Client: My nanobody covers a patch of strands, loops and helix edges on ClpS, the ATP-dependent Clp protease adapter protein from Hyphomicrobiales. Both chains are numbered sequentially, without an antibody scheme.

The target is: MVGETMADKTIVKPDTTTKTKTAPKTKRPPLYKVILLNDDYTPREFVVLVLKAVFRMGEETANRVMMTAHRRGACVIAVYTRDVAETKAKEATELGKSKGYPLFFTTEPEE

The starting nanobody is: DVQLVESGGGLVQPGGSLRLSCAASESISGIRNLAWYRQGPGEQRELVAVIIRDGRGYYADSVKGRFTISRDNAKNMVYLLMSNLRPEDTAVYYCNRLYKPPWGQGTQVTVSS

Computed backbone of the complex, before any changes:
């Protein structure tokens, strides 16, 4: 019969861990988006060069990404684990900074 | 040219909060990116936060989780809400659309006990 009165804080239900629970299968490492932010100062060809060099994009893809950032203000360009995303975003931003450009890449969690 | 005028700076204790305001001389509804920068004593100007046209904010690592950028297109305003301020946040803060001269006067934020 279904006379369980433990439905408030104590659950008397089939344990969700009865099958296939592999410990610790909690989760994969969180992924992070790398985001290119538009500016109207950095030359477009330099943005394309950075996308190709740091993110290994082909020319056509790099141009589409650059133009998307131009139109929308920002473009998600890649997804990596946190350490990789932060390293690549920093590398790309520093490359722009070394040429005096305000080129900016940042990261945020993918959800 | 759009003029951007910063205000709202002041002296605050560590852990405190401030809201900076940036008043635009023209409509900002069509502007793709608006940003806050800061320049500490003897340092280069650095990006703090950017808000894009659709209202999403992006932040430098040093301020993520503590600062919030927002825009009010109806009032032609950009804001930077700064929480849990630290001494290293002491700087002149600038609002700018494209990291392009000329810069405004900025607004001084001083975080000191």
């Amino acid at each position: 019969m279904v006379g369980e009165t433990m439905a408030d804080k104590t659950i008397v239900k089939p344990d969700t861990t009865t099958k296939t629970k592999t410990a610790p299968k909690t989760k994969r490492p969180p992924l992070y988006k790398v985001i290119l932010l538009n500016d109207d100062y950095t030359p477009r060809e330099f943005v394309v060069l950075v996308l190709k060099a740091v993110f290994r994009m082909g020319e056509e893809t790099a141009n589409r990404v650059m133009m998307t950032a131009h139109r929308r203000g920002a473009c998600v360009i890649a997804v990596y684990t946190r350490d990789v995303a932060e390293t690549k975003a920093k590398e790309a931003t520093e490359l722009g900074k070394s040429k005096g450009y305000p080129l900016f890449f940042t990261t945020e969690p993918e959800e | 040219d759009v003029q951007l005028v910063e205000s709202g700076g002041g002296l605050v204790q560590p852990g405190g909060s401030l809201r900076l305001s940036c008043a635009a001389s023209e409509s900002i509804s069509g502007i793709r990116n608006l940003a806050w920068y800061r320049q500490g004593p003897g340092e280069q100007r650095e990006l703090v936060a950017v808000i894009i046209r659709d209202g999403r904010g992006y932040y430098a690592d040093s301020v993520k989780g503590r600062f919030t950028i927002s825009r009010d297109n109806a009032k032609n305003m950009v804001y930077l809400l700064m929480s849990n301020l630290r001494p290293e946040d002491t700087a002149v803060y600038y609002c700018n659309r494209l990291y392009k001269p000329p810069w405004g006067q900025g607004t001084q934020v001083t975080v000191s006990s």

Consultant: The structures and binding effects here may be plausible, but they are predicted, not measured. Each design is compared with the parent, the best one so far, and every change is in the binder.

Client: What about R32→S with Y59→V? In CDR1, R32 forms a salt bridge with target D40, rests against H70 and hydrogen-bonds to its backbone. In CDR2, Y59's backbone bonds to target T106.

Consultant: The pair is predicted to impair binding. No reliable pose emerges, so the new contacts are unknown, and either change could be responsible.

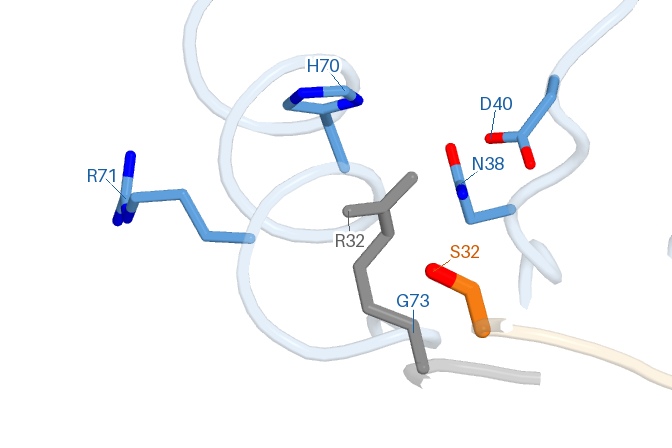
R32→S near target D40 and H70, with the old side chain gray, the new one orange and target residues blue. Only one of the repeated predictions is pictured each time, with dashes for its possible hydrogen bonds; the text follows the consensus of the predictions, so the two can differ.

Client: Next come N33→Y, Y58→V, L98→Y and K100→Y. N33 touches target G73 and bonds to the N38 and G73 backbones. Y58 covers target I35, L37, A74 and T106. In CDR3, L98 meets target D39 and D40, while K100 has no steady partner.

Consultant: Predicted binding is reduced. The placement is too uncertain to show which change matters.

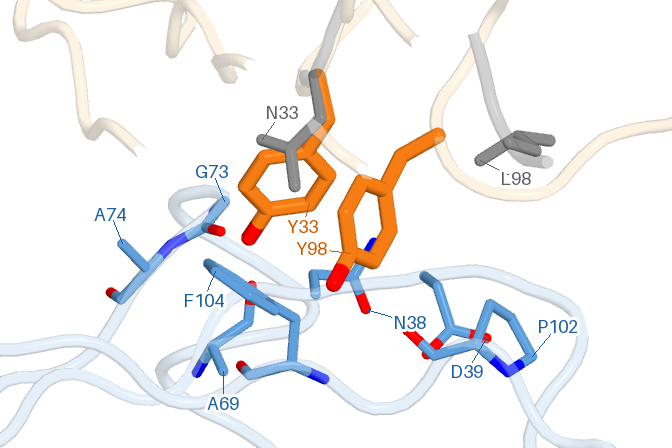
L98→Y and N33→Y overlaid on the earlier pose, near target N38, D39 and G73.

Client: And N33→Y alone, at that contact with the target's N38 and G73 backbones?

Consultant: It is predicted to be deleterious, again without a dependable pose. Asparagine sits close against the target's main chain, so an aromatic ring probably lacks room.

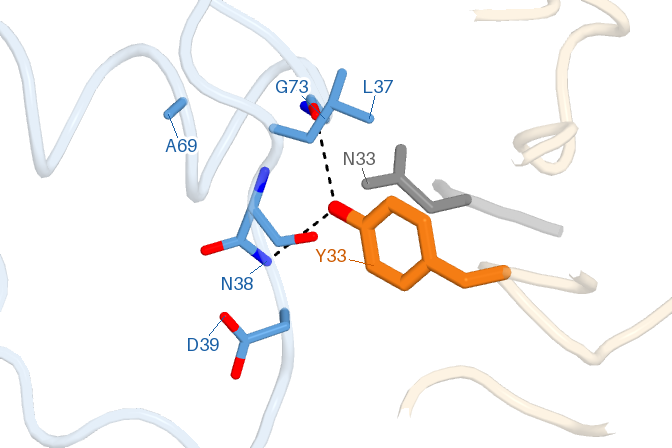
N33→Y beside target L37, N38 and G73.

Client: How about D54→R with L98→M? D54 in CDR2 has no lasting contact, and L98 lies against target D39 and D40.

Consultant: This is predicted to improve binding greatly, and it becomes the parent. M98 touches target D39, while R54 finds no steady partner. Flexible methionine may fit the loop better, or the charge reversal may suit the target's acidic residues from a distance, but the contacts don't settle it.

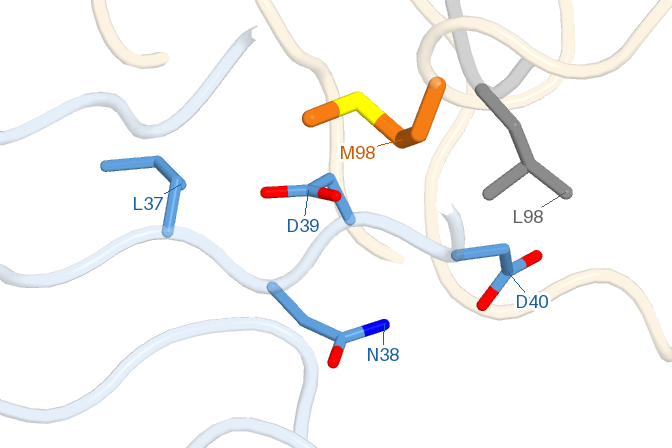
L98→M beside target N38, D39 and D40.

Client: What does Y59→W do, given that Y59 reaches target T106 through its backbone?

Consultant: The predicted effect is negative. The backbone bond survives, so the contacts offer no explanation. Tyrosine may support the binder's own structure better than the larger tryptophan.

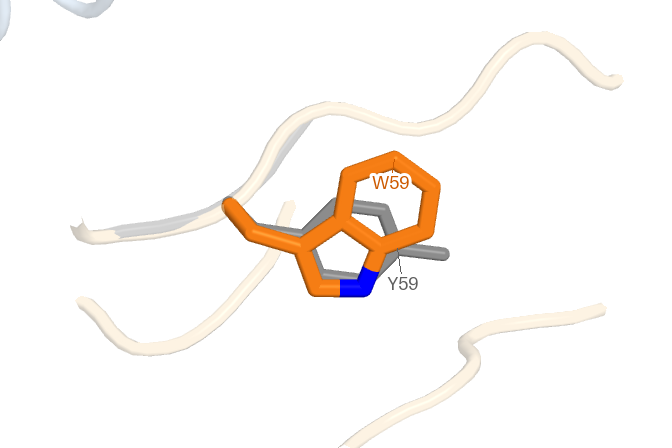
Y59→W, with no target residue close enough to draw.

Client: Suppose V50→T goes with Y59→G. V50 in CDR2 leans on target L37, and Y59 has that backbone bond to T106.

Consultant: Together they are predicted to destabilize the complex. Both contacts persist, but binder N33 loses its bond to target N38. A hydroxyl may suit the leucine poorly, and glycine may loosen the binder's strand.

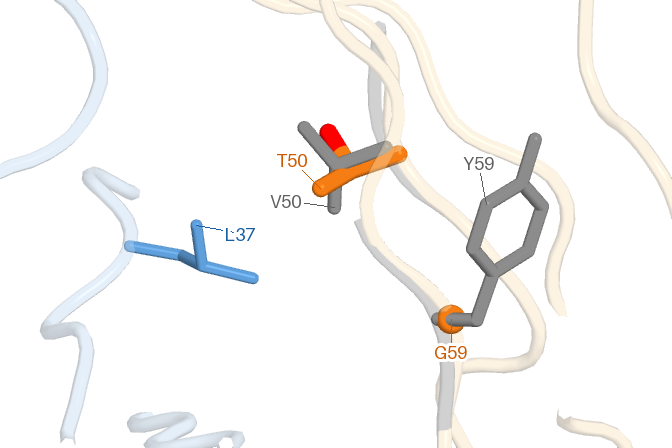
Y59→G and V50→T, with target L37.

Client: And I52→R with Y59→G? I52 in CDR2 touches target G73, while Y59 bonds to T106.

Consultant: Predicted binding is sharply reduced. R52 lies against target L37, and G59 loses the T106 bond, only grazing F104. Binder R32 moves toward target R71 and R72, and N33 no longer rests on G73. A long, charged side chain may fit badly here, though the glycine could share the blame.

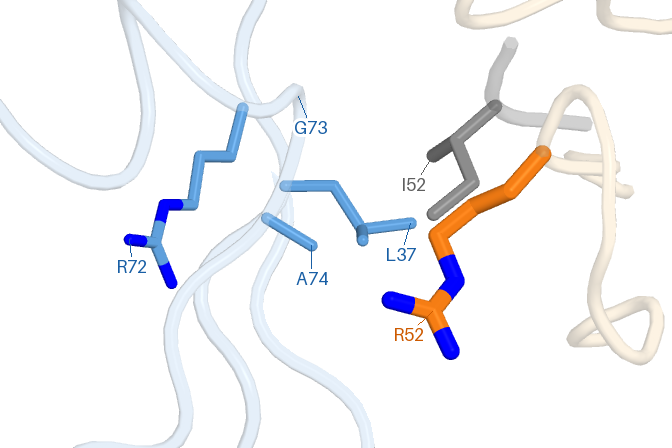
I52→R among target L37, R72, G73 and A74.

Client: What about R32→S with Y99→V? In this parent, R32 touches target H70 and bonds to its backbone, and Y99 rests on target P102.

Consultant: Predicted binding is essentially unchanged, so the parent stays. S32 only brushes target G73, V99 scarcely reaches P102, and binder Y58 gains contact with E108. Neither large side chain seems essential in this setting.

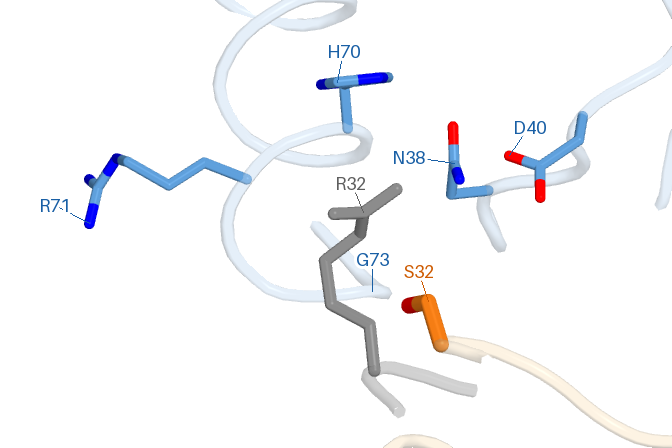
R32→S near target D40, H70 and G73.

Client: Now take N33→F, R56→L, Y99→H and K100→F. N33 bonds to the target's N38 and G73 backbones. R56 in CDR2 forms a salt bridge with target E108, near the like charge of K33. Y99 touches target P102, and K100 has no regular contact.

Consultant: The set is predicted to impair binding severely, and no trustworthy pose is found. A ring at binder position 33 is again suspect, as is removing the salt bridge, but neither is isolated.

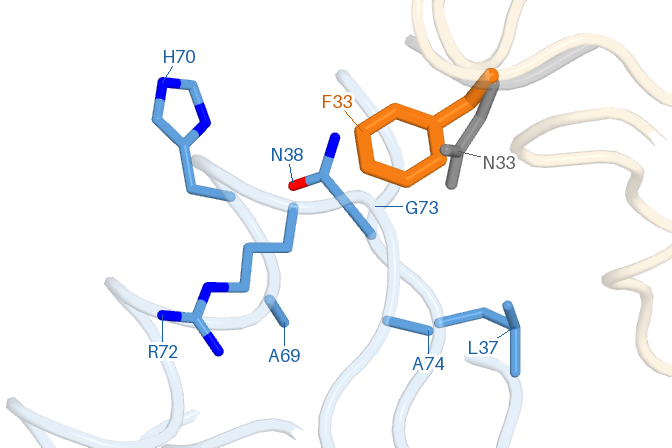
N33→F overlaid on the earlier pose, near target N38, H70 and G73.

Client: How do R54→L and Y58→N fare? R54 has no steady partner, while Y58 spans target I35, L37, A74 and T106.

Consultant: The predicted effect is strongly negative. The pose shifts, with N58 touching and bonding to target T106 and L54 skimming E108. Binder R32 and N33 lose their bonds to target H70 and N38. Asparagine probably cannot cover the hydrophobic patch, and losing the arginine may add to the cost.

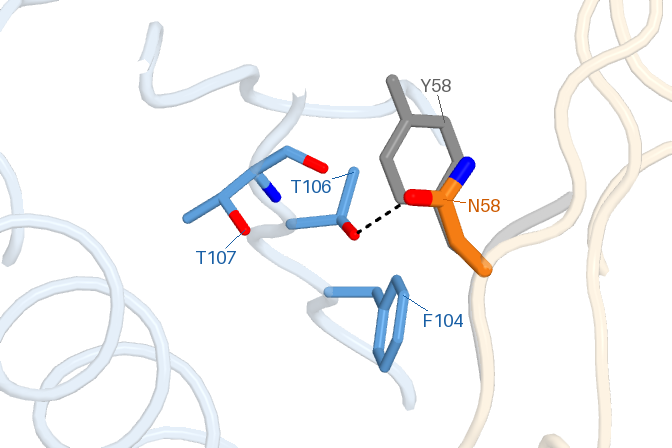
Y58→N, with the old binder overlaid on the new pose, near target F104, T106 and T107.

Client: What about R32→F alone, replacing the arginine against target H70?

Consultant: It is predicted to be highly deleterious. F32 loses H70 and makes only glancing contact with target R71. Since serine seems tolerated, the likely problem is a rigid, nonpolar ring at a polar site.

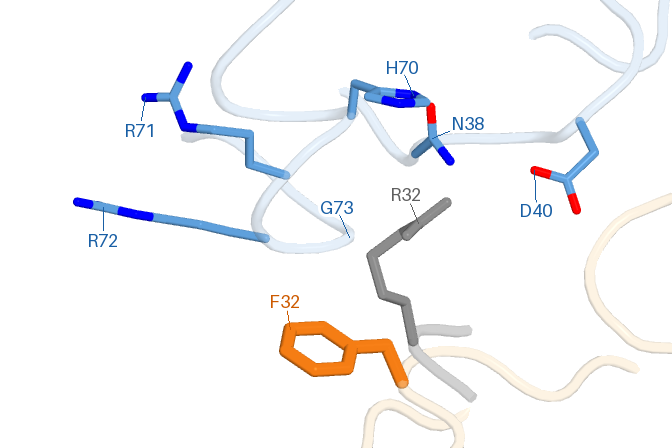
R32→F near target D40, H70 and R71.

Client: And Y58→V with K100→N? Y58 covers target I35, L37, A74 and T106, and K100 holds nothing steadily.

Consultant: These are predicted to destabilize the complex greatly. V58 keeps target L37 and T106 but misses I35 and A74, and binder I52 leaves G73. N100 touches and bonds to target D40, yet the design still loses. Position 58 probably needs breadth as well as hydrophobic character.

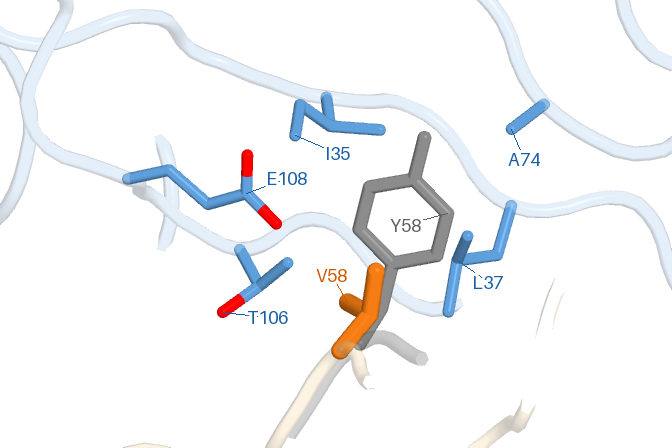
Y58→V against target I35, L37, A74 and T106.

Client: What if K100→N, at that unpartnered lysine, accompanies Y59→L, at the backbone bond to target T106?

Consultant: Predicted binding is reduced. L59 keeps the bond, and N100 hardly reaches target D40. The contacts explain little, though every design replacing Y59 has fallen behind its parent.

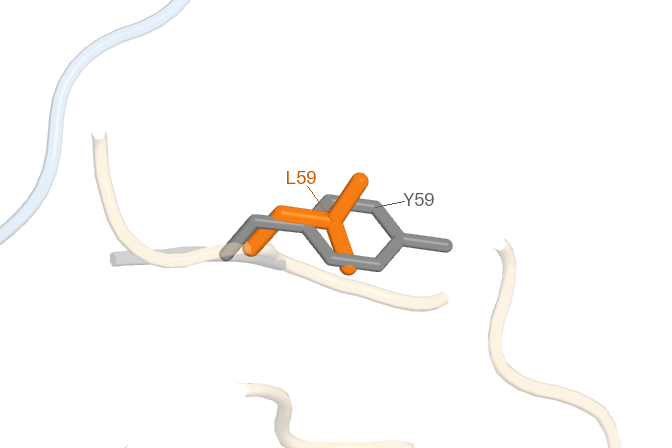
Y59→L, with no target residue near enough to show.

Client: What happens with N33→G, removing the side chain that bonds to the target's N38 and G73 backbones?

Consultant: It is predicted to be neutral, and the parent is retained. G33 has no steady contact, but binder M98 trades target D39 for N38 and G73 and forms a backbone-to-backbone bond with D40. That may compensate. Position 33 seems to need compactness more than its hydrogen bonds.

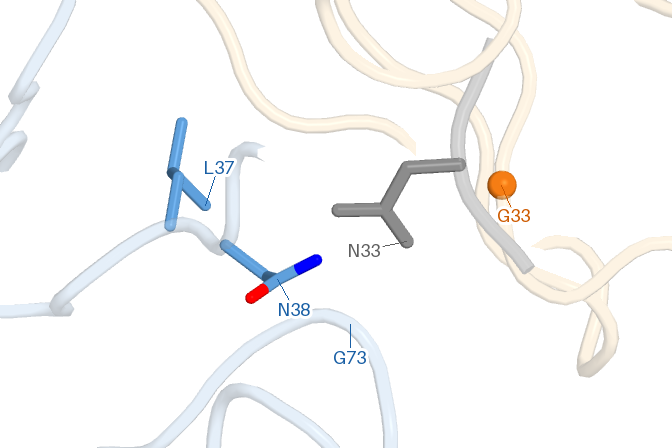
N33→G beside target L37, N38 and G73.

Client: And K100→P alone, where the lysine has no lasting contact?

Consultant: This is predicted to stabilize the complex and becomes the parent. P100 settles against target Y41. Binder Q44 gains target K97 and Y58 gains E108, while R32, N33 and Y99 stop resting on target H70, G73 and P102, respectively. Proline's ring suits an aromatic neighbour and may also steady CDR3.

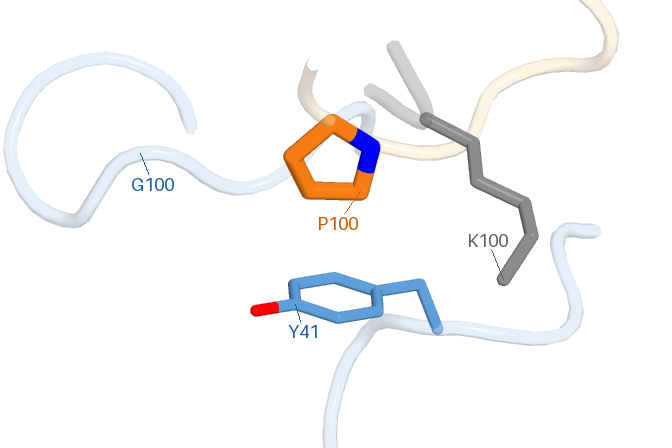
K100→P, with the old binder overlaid on the new pose, near target Y41 and G100.

Client: How about M98→I with P101→G? M98 now touches target D39 and P102, while P101 has no steady partner.

Consultant: The pair is predicted to be deleterious. I98 only grazes target D40, and G101 stays unpartnered. Binder R32 returns to target H70, but Q44 loses K97. Branched isoleucine may fit less well than methionine, although glycine's part is unresolved.

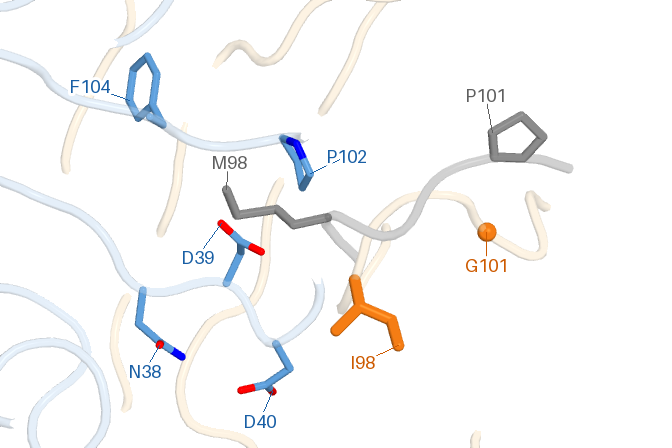
M98→I and P101→G near target D39, D40 and P102.

Client: Consider I52→T, R53→H, Y99→M and P101→G. I52 touches target G73, Y99 now lies against target Y41, and neither R53 nor P101 holds a contact.

Consultant: Predicted binding is improved, making this the parent. T52 keeps target G73, M99 keeps Y41, and G101 remains free. H53 bonds to the target's R71 backbone, and both H53 and R54 rest against R72. Histidine may approach these arginines more easily than another arginine can, but no single change can be credited.

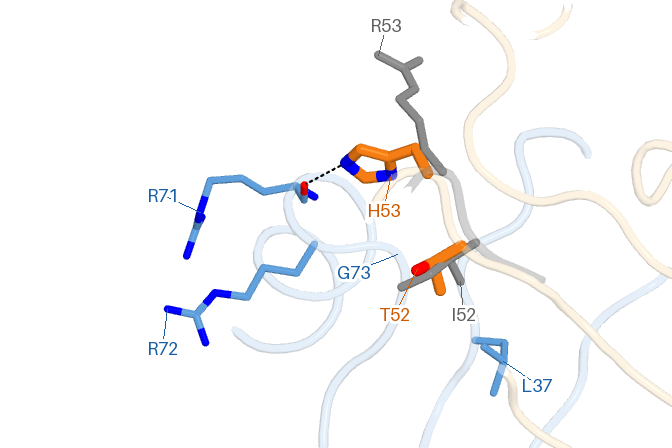
I52→T and R53→H near target R71, R72 and G73.

Client: What about P100→S, where the proline sits against target Y41?

Consultant: The predicted effect is negative. S100 still touches Y41 and adds a bond to the backbone of target G100, but binder M99 loses Y41. Proline's rigidity may be worth more than the added bond.

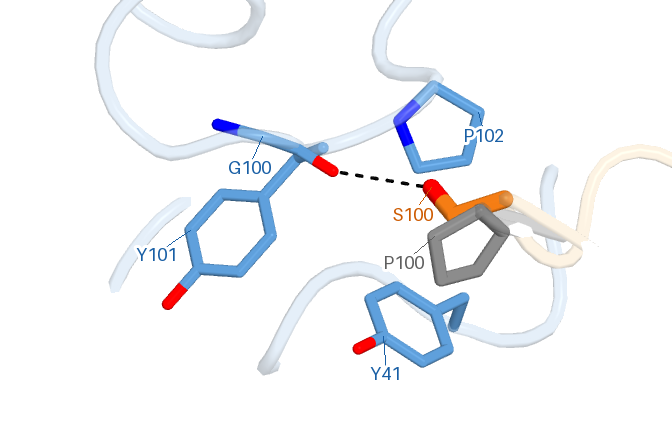
P100→S beside target Y41, G100 and P102.

Client: Which design is best overall?

Consultant: The one carrying I52→T, R53→H, D54→R, L98→M, Y99→M, K100→P and P101→G. It is predicted to bind far better than the start, with a confidently modelled interface.

Its sequence is: DVQLVESGGGLVQPGGSLRLSCAASESISGIRNLAWYRQGPGEQRELVAVITHRGRGYYADSVKGRFTISRDNAKNMVYLLMSNLRPEDTAVYYCNRMMPGPWGQGTQVTVSS

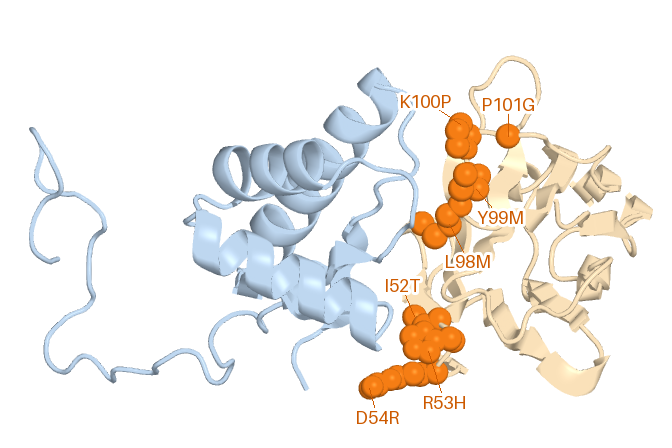
The final complex, with the target pale blue, the binder pale orange and side chains that differ from the start as orange spheres.

Client: So what does this target want from a binder?

Consultant: The predictions favor broad hydrophobic cover on its strands. Binder Y58 spans target I35, L37, A74 and T106, with V50 and L47 covering F104. Beside them, binder R56 pairs with target E108, and Y59 and K64 bond to the T106–T107 stretch. Tyrosine is preferred at both 58 and 59, though 59 binds through its backbone.

Near target H70 to G73, they favor a polar residue at binder position 32, a small one at 33, and compact T52 beside H53. Against target D39 and Y41, they favor M98 and a rigid P100. The support for R54, M98, T52 and H53 comes from combined changes.

They disfavor aromatic rings at binder positions 32 and 33, and designs that shrink Y58, replace Y59 or put arginine at 52. An extra hydrogen bond is no assurance of better predicted binding when neighbouring contacts are lost.